# Mutations in a nanobody against a Bacillales carbohydrate binding domain-containing protein

The target, a carbohydrate binding domain-containing protein from Bacillales, or possibly one domain of it: MIQNILTINEDFEDDTTAPWLSRNTRLITVQSNTGKKHIRFQAPVRGSETSYLAQRVTLVPNHAYKITFFAKSKSNTGKLRVSLVGSFDPGTLIPIKKIPSSYRRFTVIIPAFAIGEKTDFDLEFRIINSSTTSIILDLDTVSLTQL

The starting nanobody: QVQLQESGGGLVQAGGSLRLSCAASGNISSIYAVGWYRQAPGKERELVASILKSGSTNYADSVKGRFTISRDNAKNTVYLQMNSLKPEDTAVYYCAAYVKGDDDDDDTYNPFLAYWGQGTQVTVSS

Backbone model:
């Protein structure tokens, strides 16, 4: 049986972003995918602090994992990087121009070799902004399941 | 476009040794990692060992100290040296080569595509 490893605030319906570590994000009430709240990234222009959201996870060694989430954006530049920080996976870059203005489900697969023998990683969502305009992206309903 | 040929399986007594080979052909320069998996009857396929292009290796706890993964770049072959074999090592062993994937699937991103060998049986008798 495969279960979502994220057990706390994965749908952002708590009144805070905890236990997520975050920078240049905020909790938004209204327009969430599954409830009244979601996370909005507000990534500043190039050369500024990045915008990210991360949660520490403990995983079973040498197993593959699936990350799913819902995202929307009206921005047309930049990339969303989805990764397990600390793994051998360099991260998946999703061009934000491919993320529609209404919520859409996305899936990222992390192969077993990228986990290797380690157990502890940060599940991270990060905006990469190389443009002269700020980027806004909304994220909700995150899951991480062992495959 | 990677083809894998496995060899080296067979029947061996407990405490014995076998060496599995996974010979790669095709676009081998694109291979990011090779892994050996095994699947015993009624069990899920599990990663036994892997070797990255960098040379970094990983092992399952159940085989550490007994199995060694290595690579011969001249022969484009990855080996799994299996020593001190136990009956619980009995399984079909598969190699998989991972190549950086295409991100064109609409809703699913696979950073790596896996190419699989056909499998080789290892049977360890008591």
């Amino acid at each position: 049986m495969i279960q979502n490893i994220l057990t706390i605030n994965e749908d952002f319906e708590d009144d805070t972003t905890a236990p997520w570590l975050s920078r240049n994000t905020r909790l938004i009430t209204v327009q969430s995918n599954t409830g009244k709240k979601h996370i909005r990234f507000q990534a500043p222009v190039r050369g500024s602090e990045t915008s990210y959201l991360a949660q520490r996870v403990t995983l079973v060694p040498n197993h593959a994992y699936k990350i799913t989430f819902f995202a929307k954006s009206k921005s047309n530049t930049g990339k969303l990087r989805v990764s397990l920080v600390g793994s051998f996976d360099p991260g998946t870059l999703i061009p934000i121009k491919k993320i529609p203005s209404s919520y859409r489900r996305f899936t990222v697969i992390i192969p077993a070799f990228a986990i290797g023998e380690k157990t502890d990683f940060d599940l991270e969502f990060r905006i990469i902004n190389s443009s002269t305009t700020s980027i806004i992206l909304d994220l909700d309903t995150v899951s991480l399941t062992q495959l | 476009q990677v083809q894998l040929q496995e060899s080296g399986g067979g029947l061996v007594q407990a405490g014995g040794s076998l060496r599995l080979s996974c010979a790669a052909s095709g676009n081998i320069s694109s291979i990011y990692a090779v892994g050996w998996y095994r699947q015993a009857p009624g069990k899920e396929r599990e990663l036994v060992a892997s070797i990255l292009k960098s040379g970094s290796t990983n092992y399952a706890d159940s085989v550490k100290g007994r199995f060694t993964i290595s690579r011969d770049n001249a022969k484009n072959t990855v080996y799994l040296q299996m020593n001190s074999l136990k009956p619980e090592d009995t399984a079909v062993y598969y190699c998989a080569a991972y190549v950086k994937g295409d991100d064109d699937d609409d809703d699913t991103y696979n950073p790596f595509l896996a190419y699989w060998g056909q499998g080789t049986q290892v049977t360890v008798s008591s």

Residues are numbered sequentially along each chain, not by an antibody scheme. All structures and effects on binding described here were computed, and none was measured at the bench.

In the starting model, the nanobody gathered Y32, A33, L52, Y98 and F112 around the target's F113, with target F88 and P90 extending this nonpolar patch. CDR3 ran along a target strand, making backbone hydrogen bonds to its T107 and I109. There were also salt bridges from binder D107 to target R104 and from binder K64 to target E117. Each step mutated the template, meaning the best design so far, and was compared with it.

1. S50D in CDR2, together with D107Y in CDR3, weakened predicted binding. In the template, S50 only grazed target F113, while D107 paired with target R104 and hydrogen-bonded to the target strand. The variant could not be placed reliably, so its contacts are unknown. A carboxylate beside a phenyl ring may have been costly, as may the loss of the salt bridge.

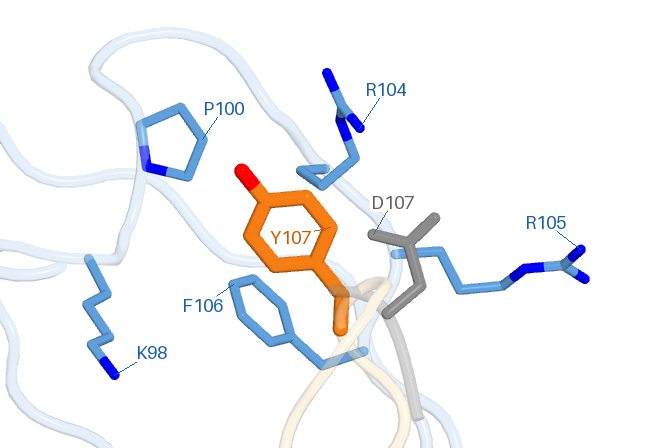
D107Y near target P100, R104 and F106, with the old side chain in gray, the new one in orange and target residues in blue. These views use one predicted model apiece and draw its polar contacts as dashes; the text follows the consensus of the predictions, so the two can differ.

2. Predicted binding was weaker with N58P in CDR2 and F112I in CDR3. N58 had rested on target G116 and E117, and F112 against target P90, P111 and F113. No dependable pose emerged. Proline could have distorted the CDR2 backbone, and isoleucine lacks the flat face that lets phenylalanine stack against proline rings.

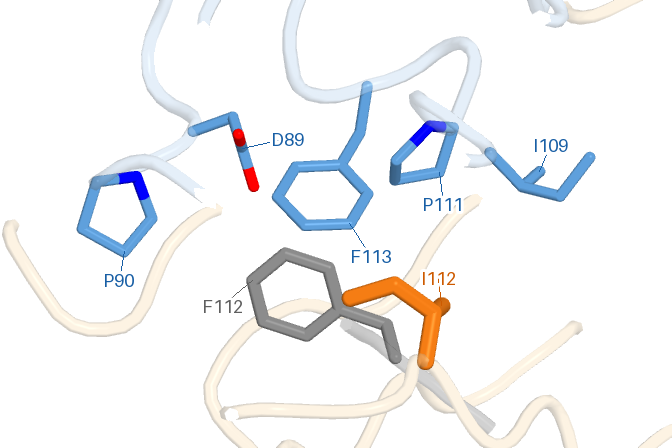
F112I overlaid on the template's pose, near target P90, P111 and F113.

3. The combination of L52D in CDR2 and D107E also gave weaker predicted binding. L52 had lain against target F88 and F113, where an aspartate would have to shed water with no countercharge to compensate. That seems a harsher change than lengthening the acid facing target R104, although the variant's position was too uncertain to confirm it.

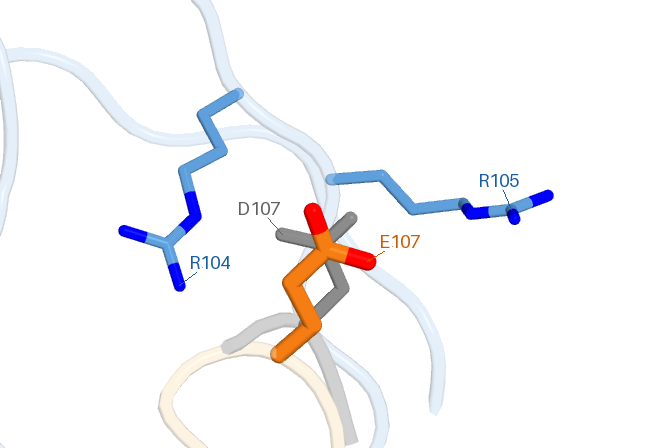
D107E beside target R104 and R105.

4. With L52G and Y59H, both in CDR2, predicted binding was weaker. Glycine removed the side chain that had spanned target F88 and F113, and probably loosened the loop. Y59 had bonded to target E117 through its backbone, which histidine could in principle still do, but the model offered no trustworthy view of the new contacts.

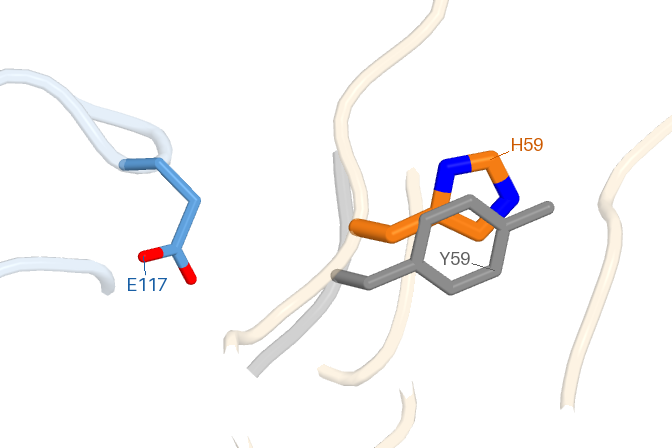
Y59H next to target E117.

5. L52Y paired with F112M made predicted binding weaker. Both original residues had touched target F113, and the new arrangement was left unresolved. Since both replacements offer plenty of nonpolar surface, shape may matter here as well: tyrosine is bulkier than leucine, and methionine is more flexible than the ring it replaced.

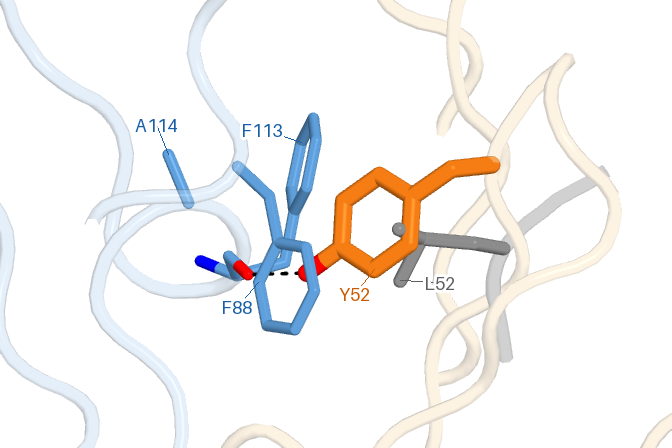
L52Y with target F88, F113 and A114.

6. Two CDR3 mutations, Y109R and F112M, left predicted binding much weaker. Y109 had covered target T92, I94 and F106 while its backbone paired with the target strand. No reliable complex was obtained, but arginine would bring a charge onto that largely nonpolar surface. As F112M was shared with step 5, the larger drop suggests that Y109R was more damaging than L52Y.

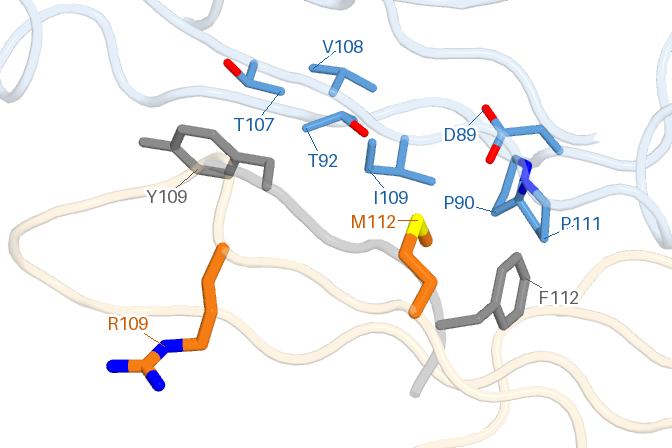
Y109R and F112M near target P90, T92, I109 and P111.

7. L52M with Y59H left predicted binding essentially unchanged, and the template was kept. M52 reached target F88 and F113 as leucine had, whereas H59 only brushed target E117, without the earlier backbone hydrogen bond. This variant differed from that of step 4 only at binder position 52, so methionine outperformed glycine there, presumably by filling the space against the rings.

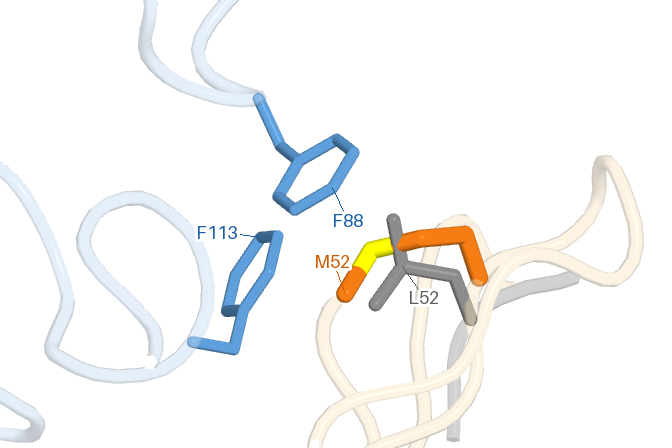
L52M alongside target F88 and F113.

8. Predicted binding became much weaker when N58F was combined with N110D in CDR3. N58 had sat against target G116 and E117, and N110 against target I109. A phenyl ring may have been too large for the first site and a charge ill suited to the second, but without a credible pose neither explanation could be checked.

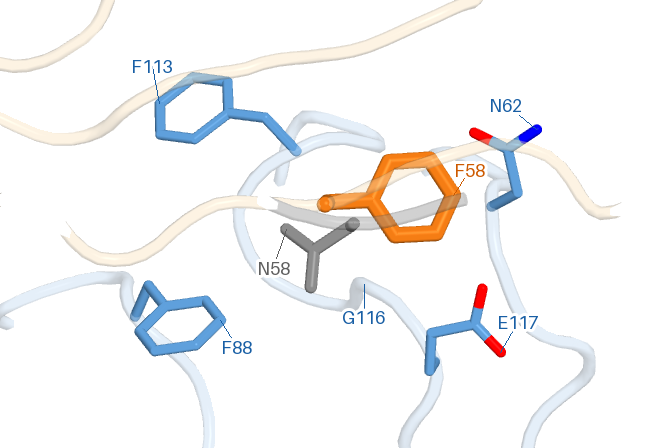
N58F among target N62, F88, G116 and E117.

9. D107N and Y109M together weakened predicted binding. Asparagine gave up the charge that had paired with target R104, and methionine replaced the ring lying over target T92, I94 and F106. The variant's placement was doubtful. Both positions had hydrogen-bonded to the target strand through their backbones, a pairing that may need support from the side chains.

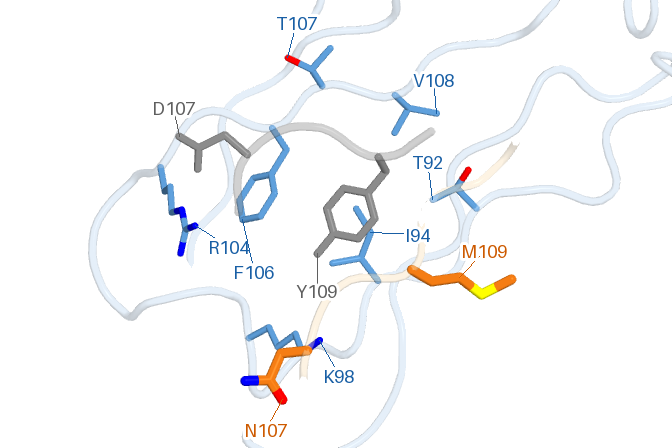
Y109M and D107N superimposed on the template's pose, with target T92, I94, R104 and F106.

10. For N58K with N110F, predicted binding was weaker. Lysine might have been expected to suit target E117, and phenylalanine to suit target I109, the residues those asparagines had touched. Yet the model found no convincing arrangement, perhaps because the larger side chains lacked room.

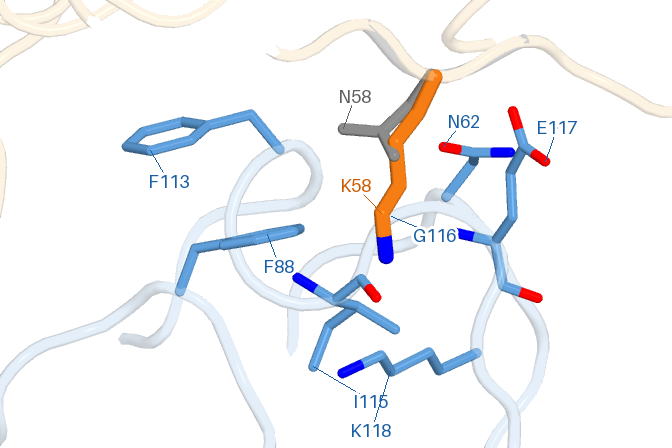
N58K laid onto the template's pose, near target N62, G116, E117 and K118.

11. L52W, accompanied by D103P in CDR3, gave weaker predicted binding. The new contacts could not be established, but tryptophan may have overfilled leucine's place against target F88 and F113. D103 had made no consistent contact with the target, though a proline there could still have altered the course of the loop.

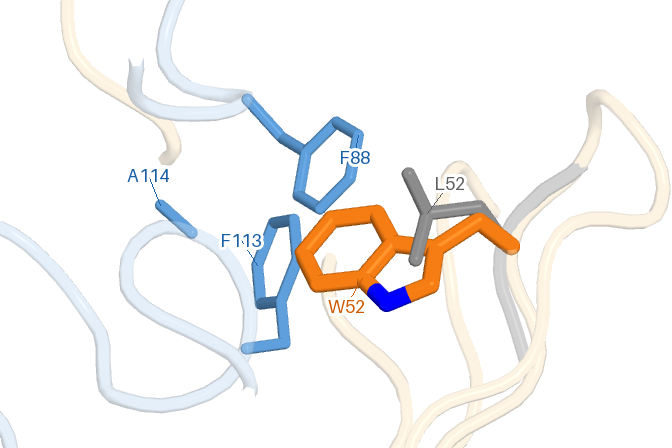
L52W overlaid on the template's pose, beside target F88, F113 and A114.

12. Combining Y109R with F112H made predicted binding much weaker. As in step 6, the binder lost the tyrosine over target I94 and F106 and the phenylalanine against target P90, P111 and F113, and its position became uncertain. Histidine retained a ring, albeit a smaller and more polar one, but that did not rescue a design carrying R109.

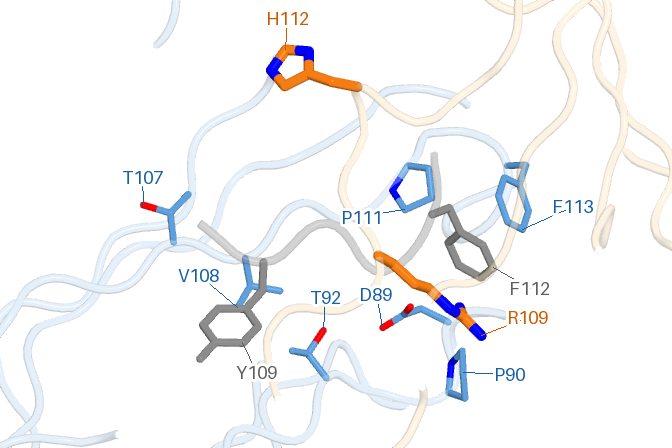
Y109R and F112H on the template's pose, with target P90, T92, P111 and F113.

13. Y32H in CDR1 plus L52W resulted in much weaker predicted binding. Y32 had hydrogen-bonded to the backbone of target F88 while leaning on target F113, and the shorter histidine might not manage both. There was no secure pose to inspect, but the drop exceeded that of step 11, which also carried L52W, hinting that Y32 mattered.

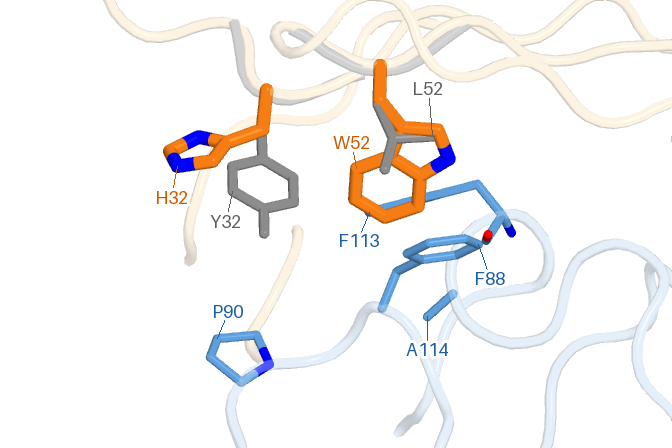
L52W and Y32H superimposed on the template's pose, near target F88, P90 and F113.

14. N58S, together with P111R in the binder's CDR3, strengthened predicted binding, and this variant became the template. S58 stayed against target G116 and E117 and added hydrogen bonds to target N62 and the backbone of target E117. The binder's P111 had only skimmed target D89, T92 and I109. In its place, R111 formed a salt bridge with target D89, hydrogen-bonded to the backbone of target G91 and lay along target G91 and T92. A compact hydroxyl and a long cation thus each found polar partners, and either or both could explain the gain.

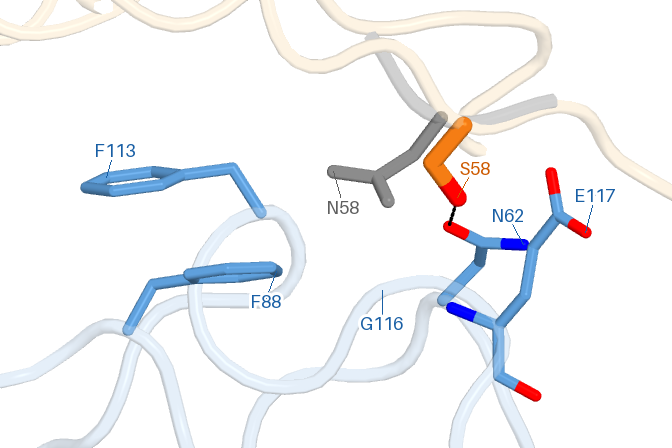
N58S with target N62, G116 and E117.

15. Predicted binding was much weaker after S50R and F112L. The variant could not be positioned with confidence. Arginine put a large charged group where serine had sat at the fringe of target F113, while leucine removed the aromatic ring from the same patch. Either could have disrupted the packing there.

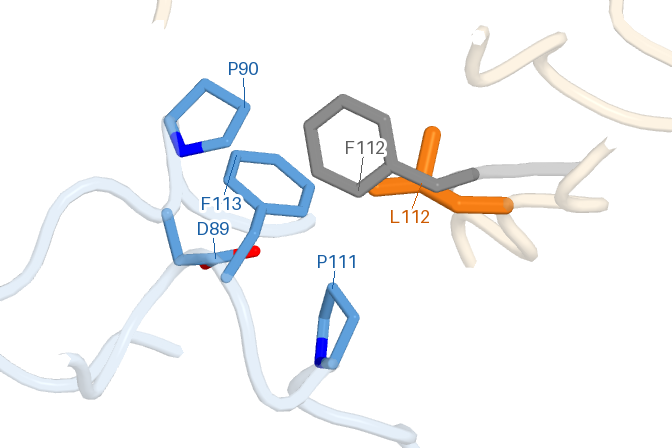
F112L near target D89, P90, P111 and F113.

16. S58R, with D104Q in CDR3, made predicted binding much weaker. R58 lay against target F88 and E117 but lacked serine's hydrogen bonds and its contact with target G116. Binder Y59 also lost a backbone hydrogen bond to target N62. Q104 just reached target K98, where D104 had had no stable contact. The lost bonds suggest that arginine spoiled the close fit of CDR2, though D104Q may have contributed.

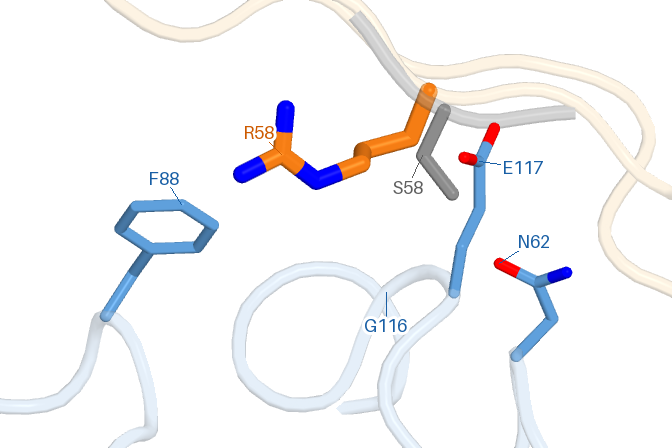
S58R among target N62, F88, G116 and E117.

17. With S56I in CDR2 and D107Y, predicted binding was stronger, and both mutations entered the template. I56 packed against target F88, which serine had scarcely reached. Y107 exchanged the salt bridge for contact with target P100, R104 and F106, and kept the backbone bond to target T107. Elsewhere, binder R111 gained contact with target P90, and binder S58 lost its hydrogen bond to target N62. Added nonpolar contact plausibly outweighed the polar losses. In hindsight, S50D looks the likelier culprit in step 1, although the templates differed.

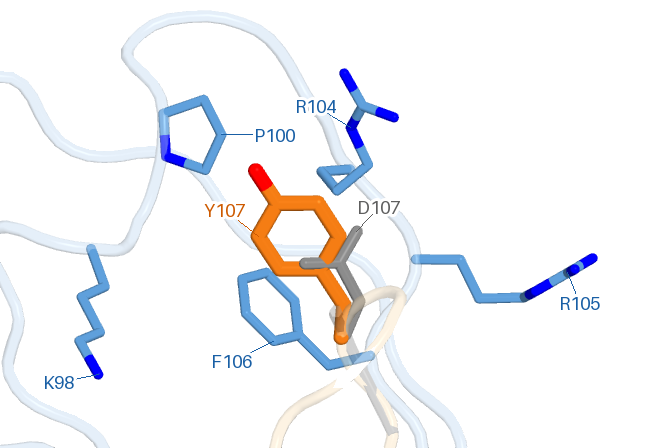
D107Y beside target K98, P100, R104 and F106.

18. V34T in CDR1 and K100P in CDR3 gave stronger predicted binding and were carried forward. Neither position touched the target consistently, before or after. Binder F112 picked up contact with target P90, while binder Y109 lost contact with target V108 and binder R111 lost its salt bridge to target D89. These shifts do not explain the gain. Proline may have stiffened CDR3 in a useful shape, but that is conjecture.

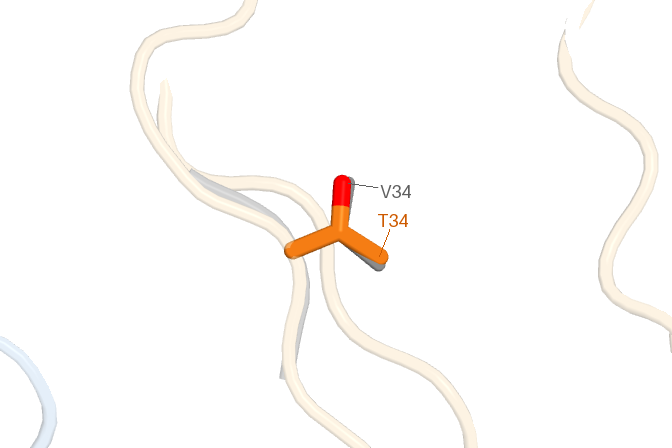
V34T, with no target residue close enough to be drawn.

The best design came from step 18 and carried V34T, S56I, N58S, K100P, D107Y and P111R. Its predicted binding was much stronger than that of the starting nanobody, with moderate confidence in the modelled interface.

Its sequence: QVQLQESGGGLVQAGGSLRLSCAASGNISSIYATGWYRQAPGKERELVASILKSGITSYADSVKGRFTISRDNAKNTVYLQMNSLKPEDTAVYYCAAYVPGDDDDDYTYNRFLAYWGQGTQVTVSS

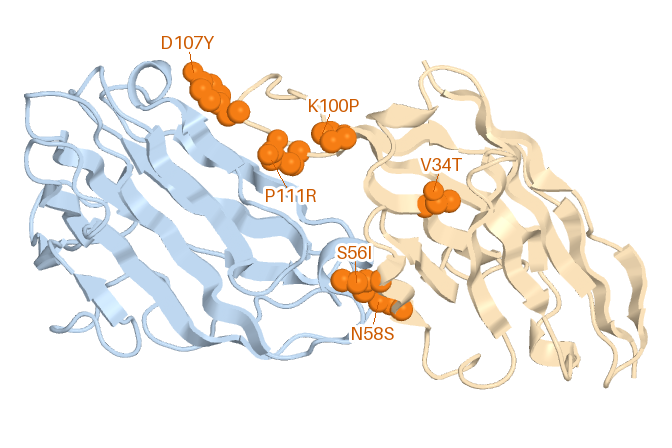
The whole final complex, with the target in pale blue, the binder in pale orange and the side chains that differ from the start as orange spheres.

Taken together, the predictions favor a binder that surrounds target F88 and F113 with well-fitted nonpolar side chains. That means aromatics at binder positions 32, 98 and 112, leucine or methionine at 52, and isoleucine at 56. They also favor a CDR3 whose backbone pairs with target T107 and I109, with binder Y107 and Y109 covering the neighbouring surface. Around this core, they favor a small polar serine at binder position 58, and R111 reaching the backbone of target G91. The best model also had salt bridges from binder K64 to target E117 and from binder D104 to target K98, while binder T34 and P100 appeared to help indirectly, as a pair.

The predictions disfavored designs with a charge at binder position 50, with glycine, aspartate or a large aromatic at 52, or with proline or a bulky residue at 58. The same held for every tested replacement of binder Y32, Y109, N110 or F112. Because the mutations came in pairs, most of these single-position preferences remain inferences.